Mutations in a minibinder against a peptidase C39-like domain

The binder covered a tyrosine-rich helix and the neighbouring loops on a peptidase C39-like domain-containing protein from Pseudomonadota. It was a 69-residue minibinder that faced this surface with a β-sheet. All structures and binding outcomes described here were computed, and none was measured.

Target sequence: MANFYSDSHGERWGVMIQEKNQSCGPASVAMTKVYYTSSITGGLEAEARKLSQNYPDNFTESNGTGSIENLASVLRAEGVKTYNALFVENVWAYLYAYAKDNTPVLCHVRWKKGGHFIVCVAVYKTDQKCVFLDPWYGLVEISGSKLPTYTVQDSTGTFEPVAIGALSGWIIVTKR

Starting binder sequence: MKFKTLEEALEEIKDGEILSSDKEDHDDGTKVVIIEFERENDDGKEAIYQATAFVDKDGTVDFEIDQLN

The predicted pose of the binder on its target:
Amino acid sequence: MANFYSDSHGERWGVMIQEKNQSCGPASVAMTKVYYTSSITGGLEAEARKLSQNYPDNFTESNGTGSIENLASVLRAEGVKTYNALFVENVWAYLYAYAKDNTPVLCHVRWKKGGHFIVCVAVYKTDQKCVFLDPWYGLVEISGSKLPTYTVQDSTGTFEPVAIGALSGWIIVTKR
Amino acid sequence: MKFKTLEEALEEIKDGEILSSDKEDHDDGTKVVIIEFERENDDGKEAIYQATAFVDKDGTVDFEIDQLN
């Protein structure tokens, strides 16, 4: 599934549900690319996954546990400027800090038994709210007070009834 | 708010109580400094704020203060 969806402030974001079960990292890269191009084109997740194999700790169709540094390298290979990956204890503060430039921040989520990747595309300071694009659930708006305990539930019951994850502190800040 | 140096920018919050500070150096030579501090708001009540300083390579600073609560 790929389309533009509106957040609660009427801003539209390109959402791409991951095409392969292990591709949350490459899908997050694809959605970040869409932010900068304002265009959803076919094959972006697959292209990101292919480029990932050129760098250490890579992602494949069967391996979703590559490193965030791999994803930063993939983003840069696709022409998206990024700083080197950062590890920060208070992800909230950094998301709020970078909101003035309205630039995507790719975030690692640690689950009880694994990891996940999502993209912060907007921070609304007056509402204390962050907008994430999640390769599993699409556009998700999360209160800033809930970021340290970010929780995603599978509404279909395919996963455990309550999946509890937290932003790990690993982020990629993109820049224009 | 723009300042010529980080020292000048930090004068804006000298009347606050620093709760935490953090810094991240970017690989392009810029950096971000984040300071959480407490001081009285316009209503005379203590509030918590975040000051963010984006420090460019020449030392100039783009500075923001946001109330968190």

In the starting model, binder strands 2 to 4 lay over the target's Ala93, Tyr94, Ala97 and Tyr98. A binder loop met the target's Tyr83, Asn84 and Lys175, while strand 5 reached its Lys100 and Lys125. Below, residues numbered up to 69 belong to the binder and higher numbers to the target. Each variant was made from, and compared with, the running best, initially the starting design.

1. H26V with N69S made predicted binding much weaker. His26, on strand 2, had rested against the target's Tyr83 and Tyr98 and hydrogen-bonded to the latter, whereas terminal Asn69 only grazed Gln128. The variant could not be placed reliably on the target. Valine lacks both a ring and a polar group, which made position 26 the likelier cause, although the mutations were not separated.

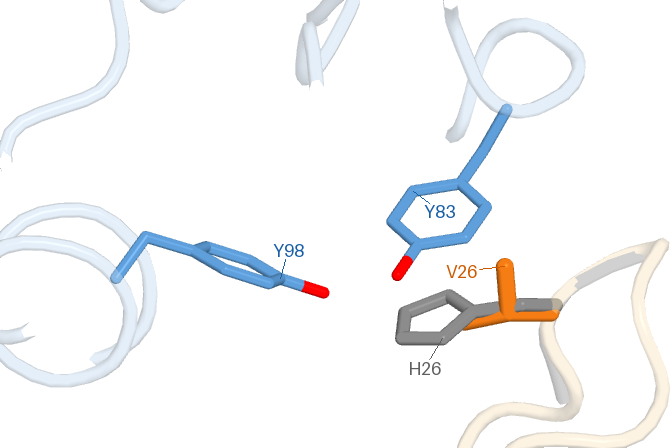
H26V, overlaid on the earlier pose, is shown beside Tyr83 and Tyr98, with the old side chain gray, the new one orange and target residues blue. In every panel, a dashed line is a polar contact in that particular model; the text counts only contacts that most of the models share.

2. When H26V was paired with D27L, computed binding fell sharply. Asp27, in the loop after strand 2, had touched the target's Tyr83 and Asn84 and hydrogen-bonded to the Asn84 backbone. No trustworthy binding mode emerged, perhaps because neither new side chain could form hydrogen bonds.

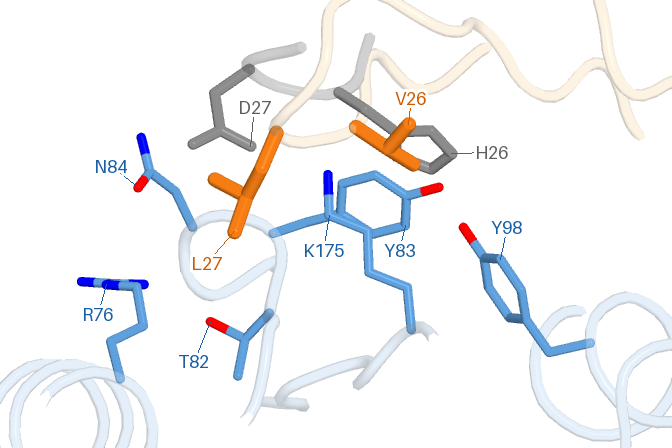
D27L and H26V are overlaid on the earlier pose near Tyr83, Asn84 and Tyr98.

3. The single mutation D28H left predicted binding far weaker. Asp28, in the same loop, had lain against the target's Tyr83 and formed a salt bridge with Lys175. The variant's position was uncertain, but removal of the negative charge facing that lysine offered a plausible explanation.

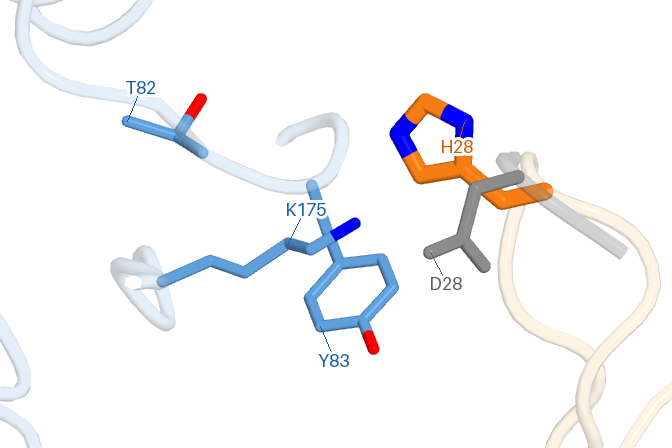
D28H is shown with Thr82, Tyr83 and Lys175.

4. Computed binding went down steeply with K23R and D62G. Lys23, on strand 2, had only brushed the target's Tyr94, while Asp62, on strand 5, had paired with Lys100. No dependable complex was obtained. Glycine removed a charge and may have loosened the strand, though a contribution from the arginine could not be excluded.

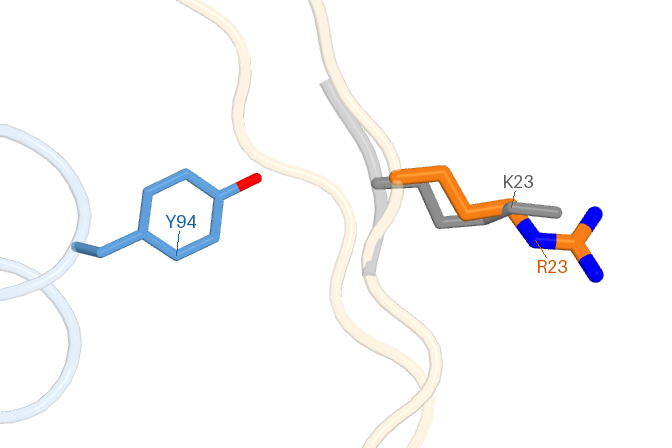
K23R is overlaid on the earlier pose next to Tyr94.

5. D22F and H26W together gave much weaker predicted binding. On strand 2, Asp22 had hydrogen-bonded to the target's Tyr94, and His26 to Tyr98. The model found no convincing placement. Phenylalanine cannot replace the aspartate's bond, and tryptophan may have been too bulky for the histidine's site.

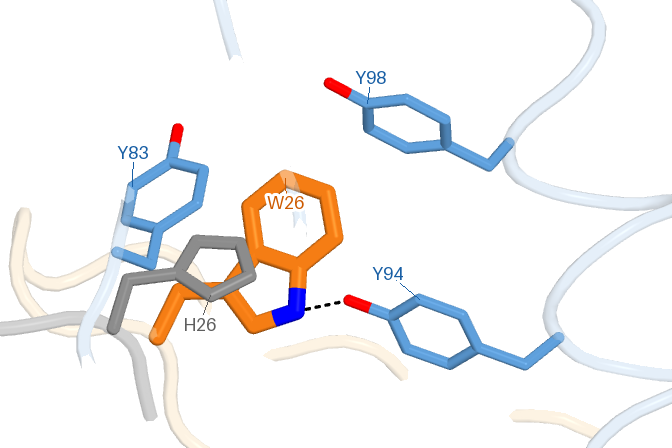
H26W is shown among Tyr83, Tyr94 and Tyr98.

6. With T52I, computed binding dropped a long way. Thr52, on strand 4, had sat against the target's Ala97. Isoleucine would ordinarily suit a nonpolar neighbour, yet the variant could not be positioned with confidence, and the contacts did not explain why. The starting design remained the running best.

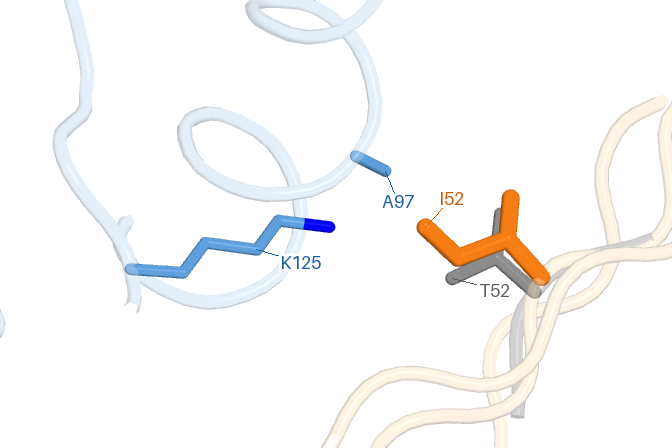
T52I is shown with Ala97 and Lys125.

7. E24K with Q67E made predicted binding stronger. On strand 2, Lys24 kept the glutamate's contacts with the target's Val88 and Tyr94 and added a hydrogen bond to the Phe87 backbone, whose carbonyl can accept one from an amine. Gln67, on strand 5, had made no lasting contact, but Glu67 bonded through its backbone to the target's Gln128. Asn69 also engaged Gln128, while Leu68 lost its bond there. Either mutation could have supplied the gain, and both were carried forward.

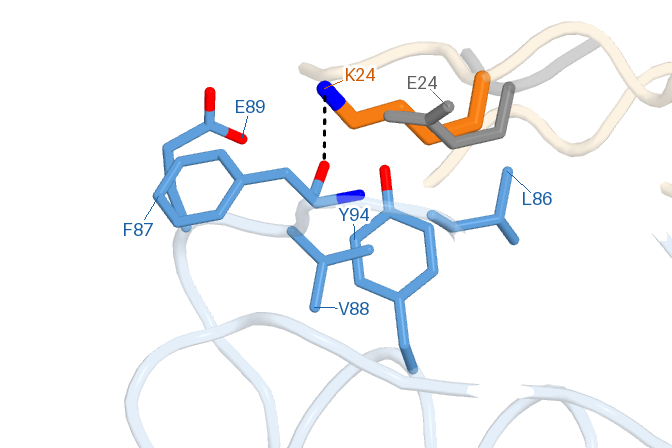
E24K is shown beside Phe87, Val88 and Tyr94.

8. Predicted binding was far weaker after D22E and D66R, and the variant was discarded. Asp22 had bonded to the target's Tyr94, and Asp66, on strand 5, had formed a salt bridge with Lys125. No reliable pose resulted. Arginine may have repelled the lysine, or the longer glutamate may have fitted poorly beside the tyrosine.

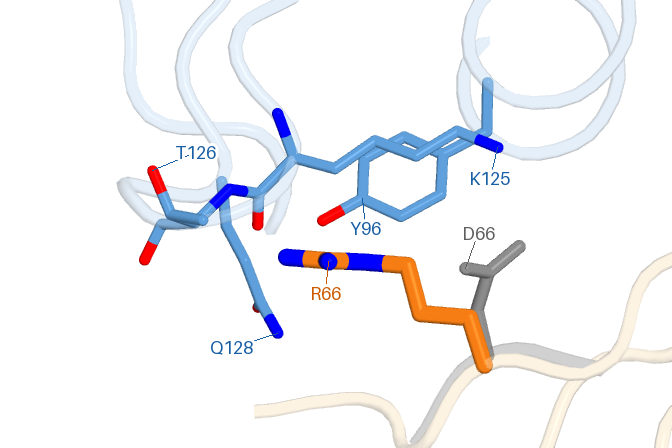
D66R is overlaid on the earlier pose near Tyr96 and Lys125.

9. K24V and L68S left computed binding about the same. Val24 gave up the target's Phe87 and Val88, retained Tyr94 and met Leu86. In the terminal loop, Ser68 exchanged the leucine's contact with Tyr96 for a backbone bond to Gln128, while Asn69 lost its own. Val32 also left Tyr94. Gains and losses may have balanced, and the running best was unchanged.

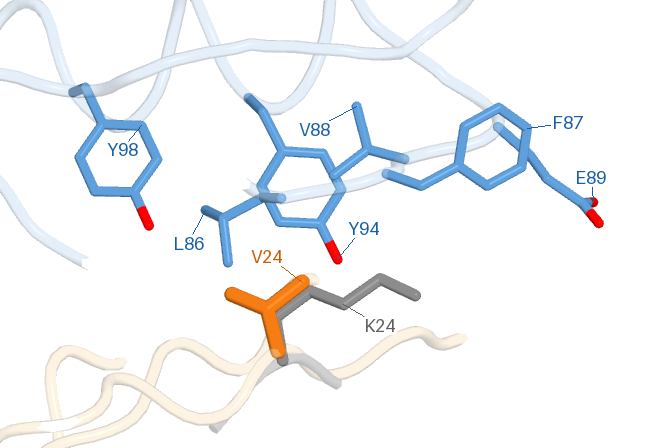
K24V is shown with Leu86, Phe87, Val88 and Tyr94.

10. D66E alone sent computed binding down sharply. Whereas Asp66 had paired with the target's Lys125, Glu66 merely skimmed Ala85 in a shifted complex. Lys24 lost Val88, and Asp27 lost Tyr83 and its bond to the Asn84 backbone. Because the charge was conserved, side-chain length appeared to matter here.

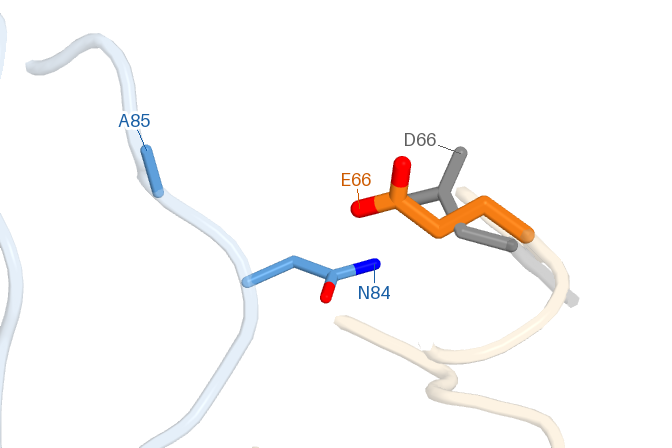
D66E is shown near Asn84 and Ala85, with the old binder overlaid on the new pose.

11. Under Q50L, computed binding went up. Gln50, on strand 4, had touched the target's Ala93 and hydrogen-bonded to its backbone. Leu50 surrendered that bond but lay against both Ala93 and Tyr96, while Leu68 left Tyr96 and Asp66 fitted less closely to Lys125. Covering a methyl group and an aromatic ring with a hydrophobic side chain was apparently worth more than these losses. This variant became the running best.

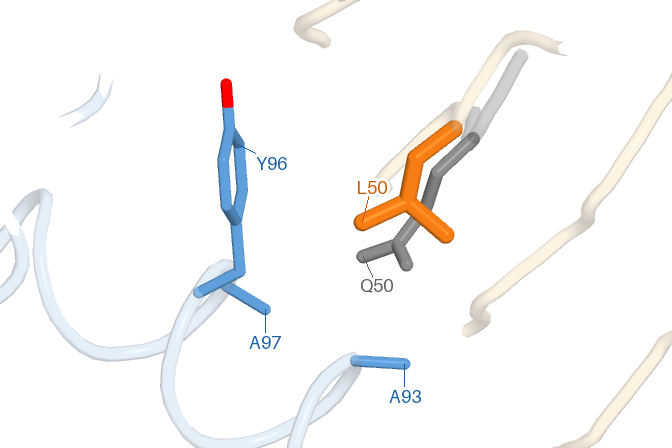
Q50L is shown against Ala93, Tyr96 and Ala97.

12. D25E combined with T52I yielded stronger predicted binding, and both were retained. Position 25, on strand 2, had only marginal contact with the target's Leu86 before and after. Ile52 extended the threonine's contact with Ala97 to Tyr96, and Asp66 gained a hydrogen bond to Tyr96. The contrast with variant 6 suggested that isoleucine depended on its context, possibly the neighbouring Leu50, although Glu25 and the other inherited mutations could have contributed.

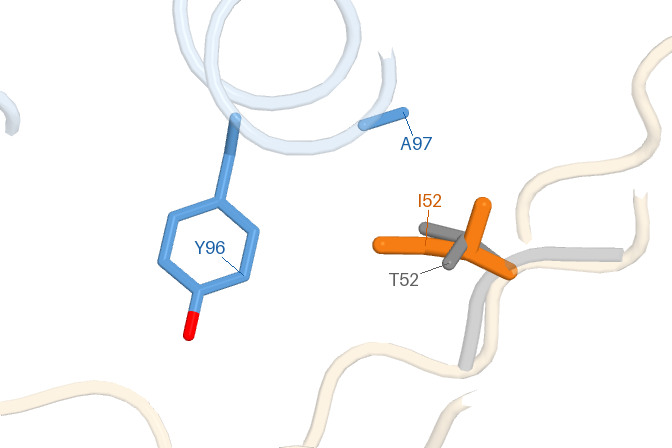
T52I is shown against Tyr96 and Ala97.

13. A large fall in computed binding followed V32R with E67L. Val32, on strand 3, had rested on the target's Tyr94, and Glu67 had made a backbone bond to Gln128. The variant had no credible placement. Since leucine could in principle keep a backbone bond, the long, charged arginine at a nonpolar contact was the more obvious suspect.

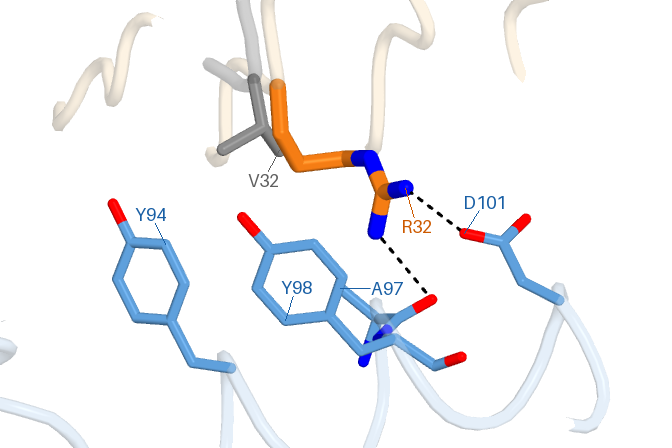
V32R is shown near Tyr94, Ala97, Tyr98 and Asp101.

14. K24E with I52F made predicted binding far weaker. Glu24 still touched the target's Val88 and Tyr94 but lost the bond to Phe87. Phe52 met Tyr96 and Ala97 as isoleucine had, yet Ile34 lost Ala97, and Asp27 lost a salt bridge with Arg76. The larger ring may have held the sheet off the helix, though its effect was not isolated.

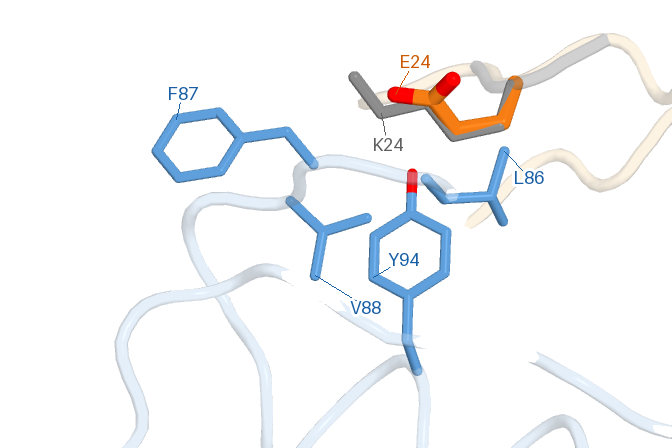
K24E is shown beside Phe87, Val88 and Tyr94.

15. For E36L with E64K, computed binding went down heavily. Glu36, on strand 3, had scarcely reached the target's Asn90, and Leu36 made no stable contact. On strand 5, Lys64 paired with Asp101 where the glutamate had paired with Lys125. Asp66 gained Lys100 and Leu68 gained Trp92, but His26, Val32 and Ile34 lost their close fit to Tyr98, Tyr94 and Ala97, respectively. The charge reversal may have drawn the sheet out of alignment.

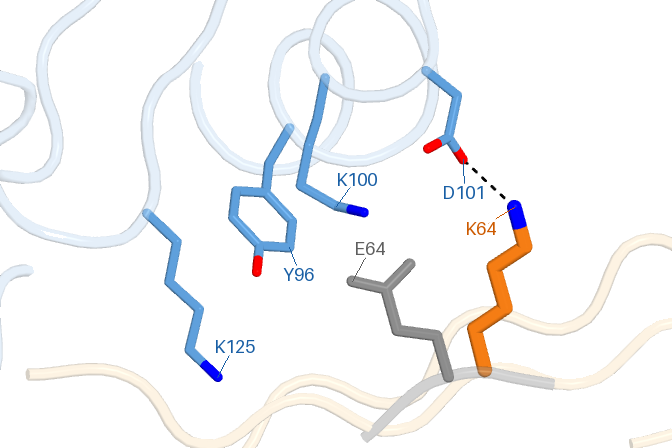
E64K is shown with Lys100, Asp101 and Lys125.

16. H26I and F54L produced much weaker predicted binding. Ile26 kept the target's Tyr83 but lost Tyr98. Phe54, on strand 4, had spanned Ala97, Tyr98 and Lys100, whereas Leu54 only brushed Lys100. Asp28 also parted from Lys175, and Ile34 from Ala97. Removing both rings from around Tyr98 probably left that end of the helix poorly covered.

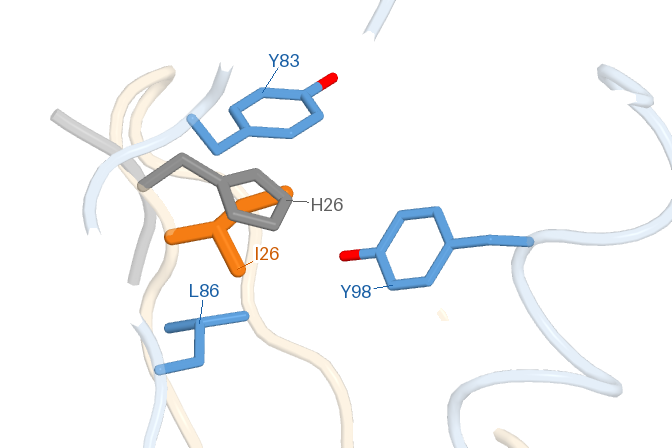
H26I is shown with Tyr83, Leu86 and Tyr98.

17. With K24M and E67P, predicted binding was weaker. Met24 touched the target's Leu86 and Tyr94 but lost Val88 and the Phe87 bond, while Pro67 preserved the backbone bond to Gln128. Valine had made a similar exchange at position 24 in variant 9 without a net penalty, so the contacts alone did not explain the decline. Proline may have strained strand 5.

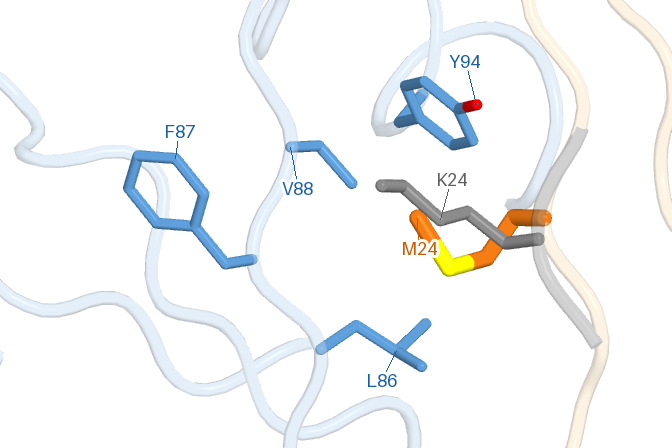
K24M is shown with Leu86, Phe87, Val88 and Tyr94.

18. V32A lowered computed binding greatly. Val32 had fitted against the target's Tyr94, whereas Ala32 hardly reached Tyr94 or Tyr98, and Asn69 lost its close contact with Gln128. Trimming the valine probably left a gap over the helix.

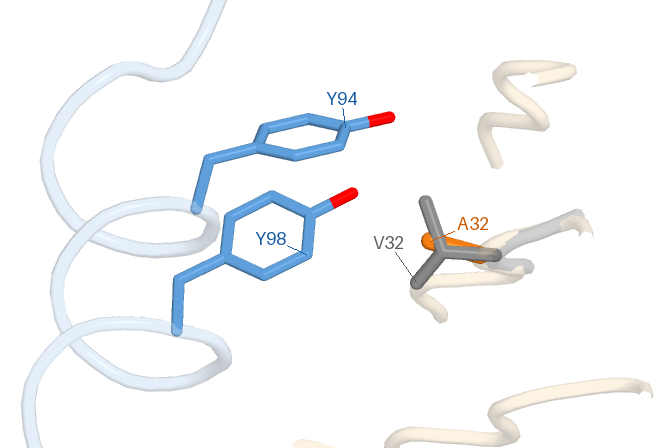
V32A is shown beside Tyr94 and Tyr98.

The best design overall was variant 12, which carried E24K, D25E, Q50L, T52I and Q67E. Its interface was modelled with confidence, and its predicted binding was far stronger than that of the starting design.

Final binder sequence: MKFKTLEEALEEIKDGEILSSDKKEHDDGTKVVIIEFERENDDGKEAIYLAIAFVDKDGTVDFEIDELN

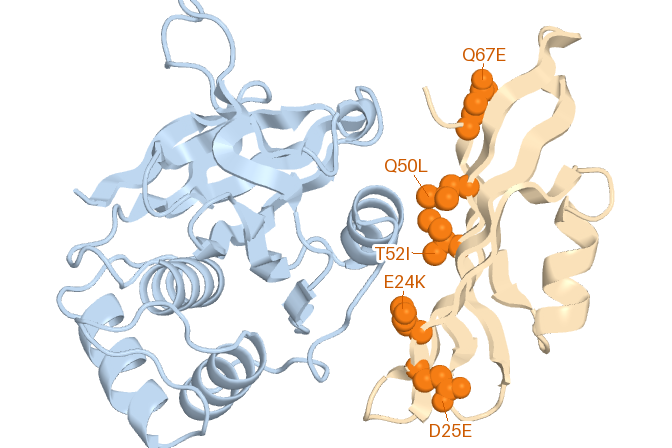
The final complex is shown with the target pale blue, the binder pale orange and the side chains that differ from the start as orange spheres.

For this target, the predictions favored a closely fitted hydrophobic cover over the helix from Ala93 to Tyr98, supplied by the binder's Val32, Ile34, Leu50, Ile52 and Phe54. Leucine at 50 and valine at 32 were supported by single mutations, whereas isoleucine at 52 was favored only alongside other changes. Around this patch, the best design placed hydrogen-bonding side chains against the target's tyrosines and loops: Asp22 at Tyr94, His26 at Tyr98, Asp27 at Asn84 and Arg76, and Lys24 at the Phe87 backbone, although valine at 24 was tolerated in one pairing. The target's lysines were best met by acids, with Asp28 facing Lys175 and Glu64 and Asp66 facing Lys125. Gln128 was held largely through the binder's terminal backbone.

The predictions argued against shrinking Val32, removing the charge of Asp28 or lengthening Asp66. With less certainty, because these mutations came in pairs, they also disfavored replacing His26 or Phe54, placing bulkier residues at 32 or 52, and putting positive charges opposite the target's Lys125.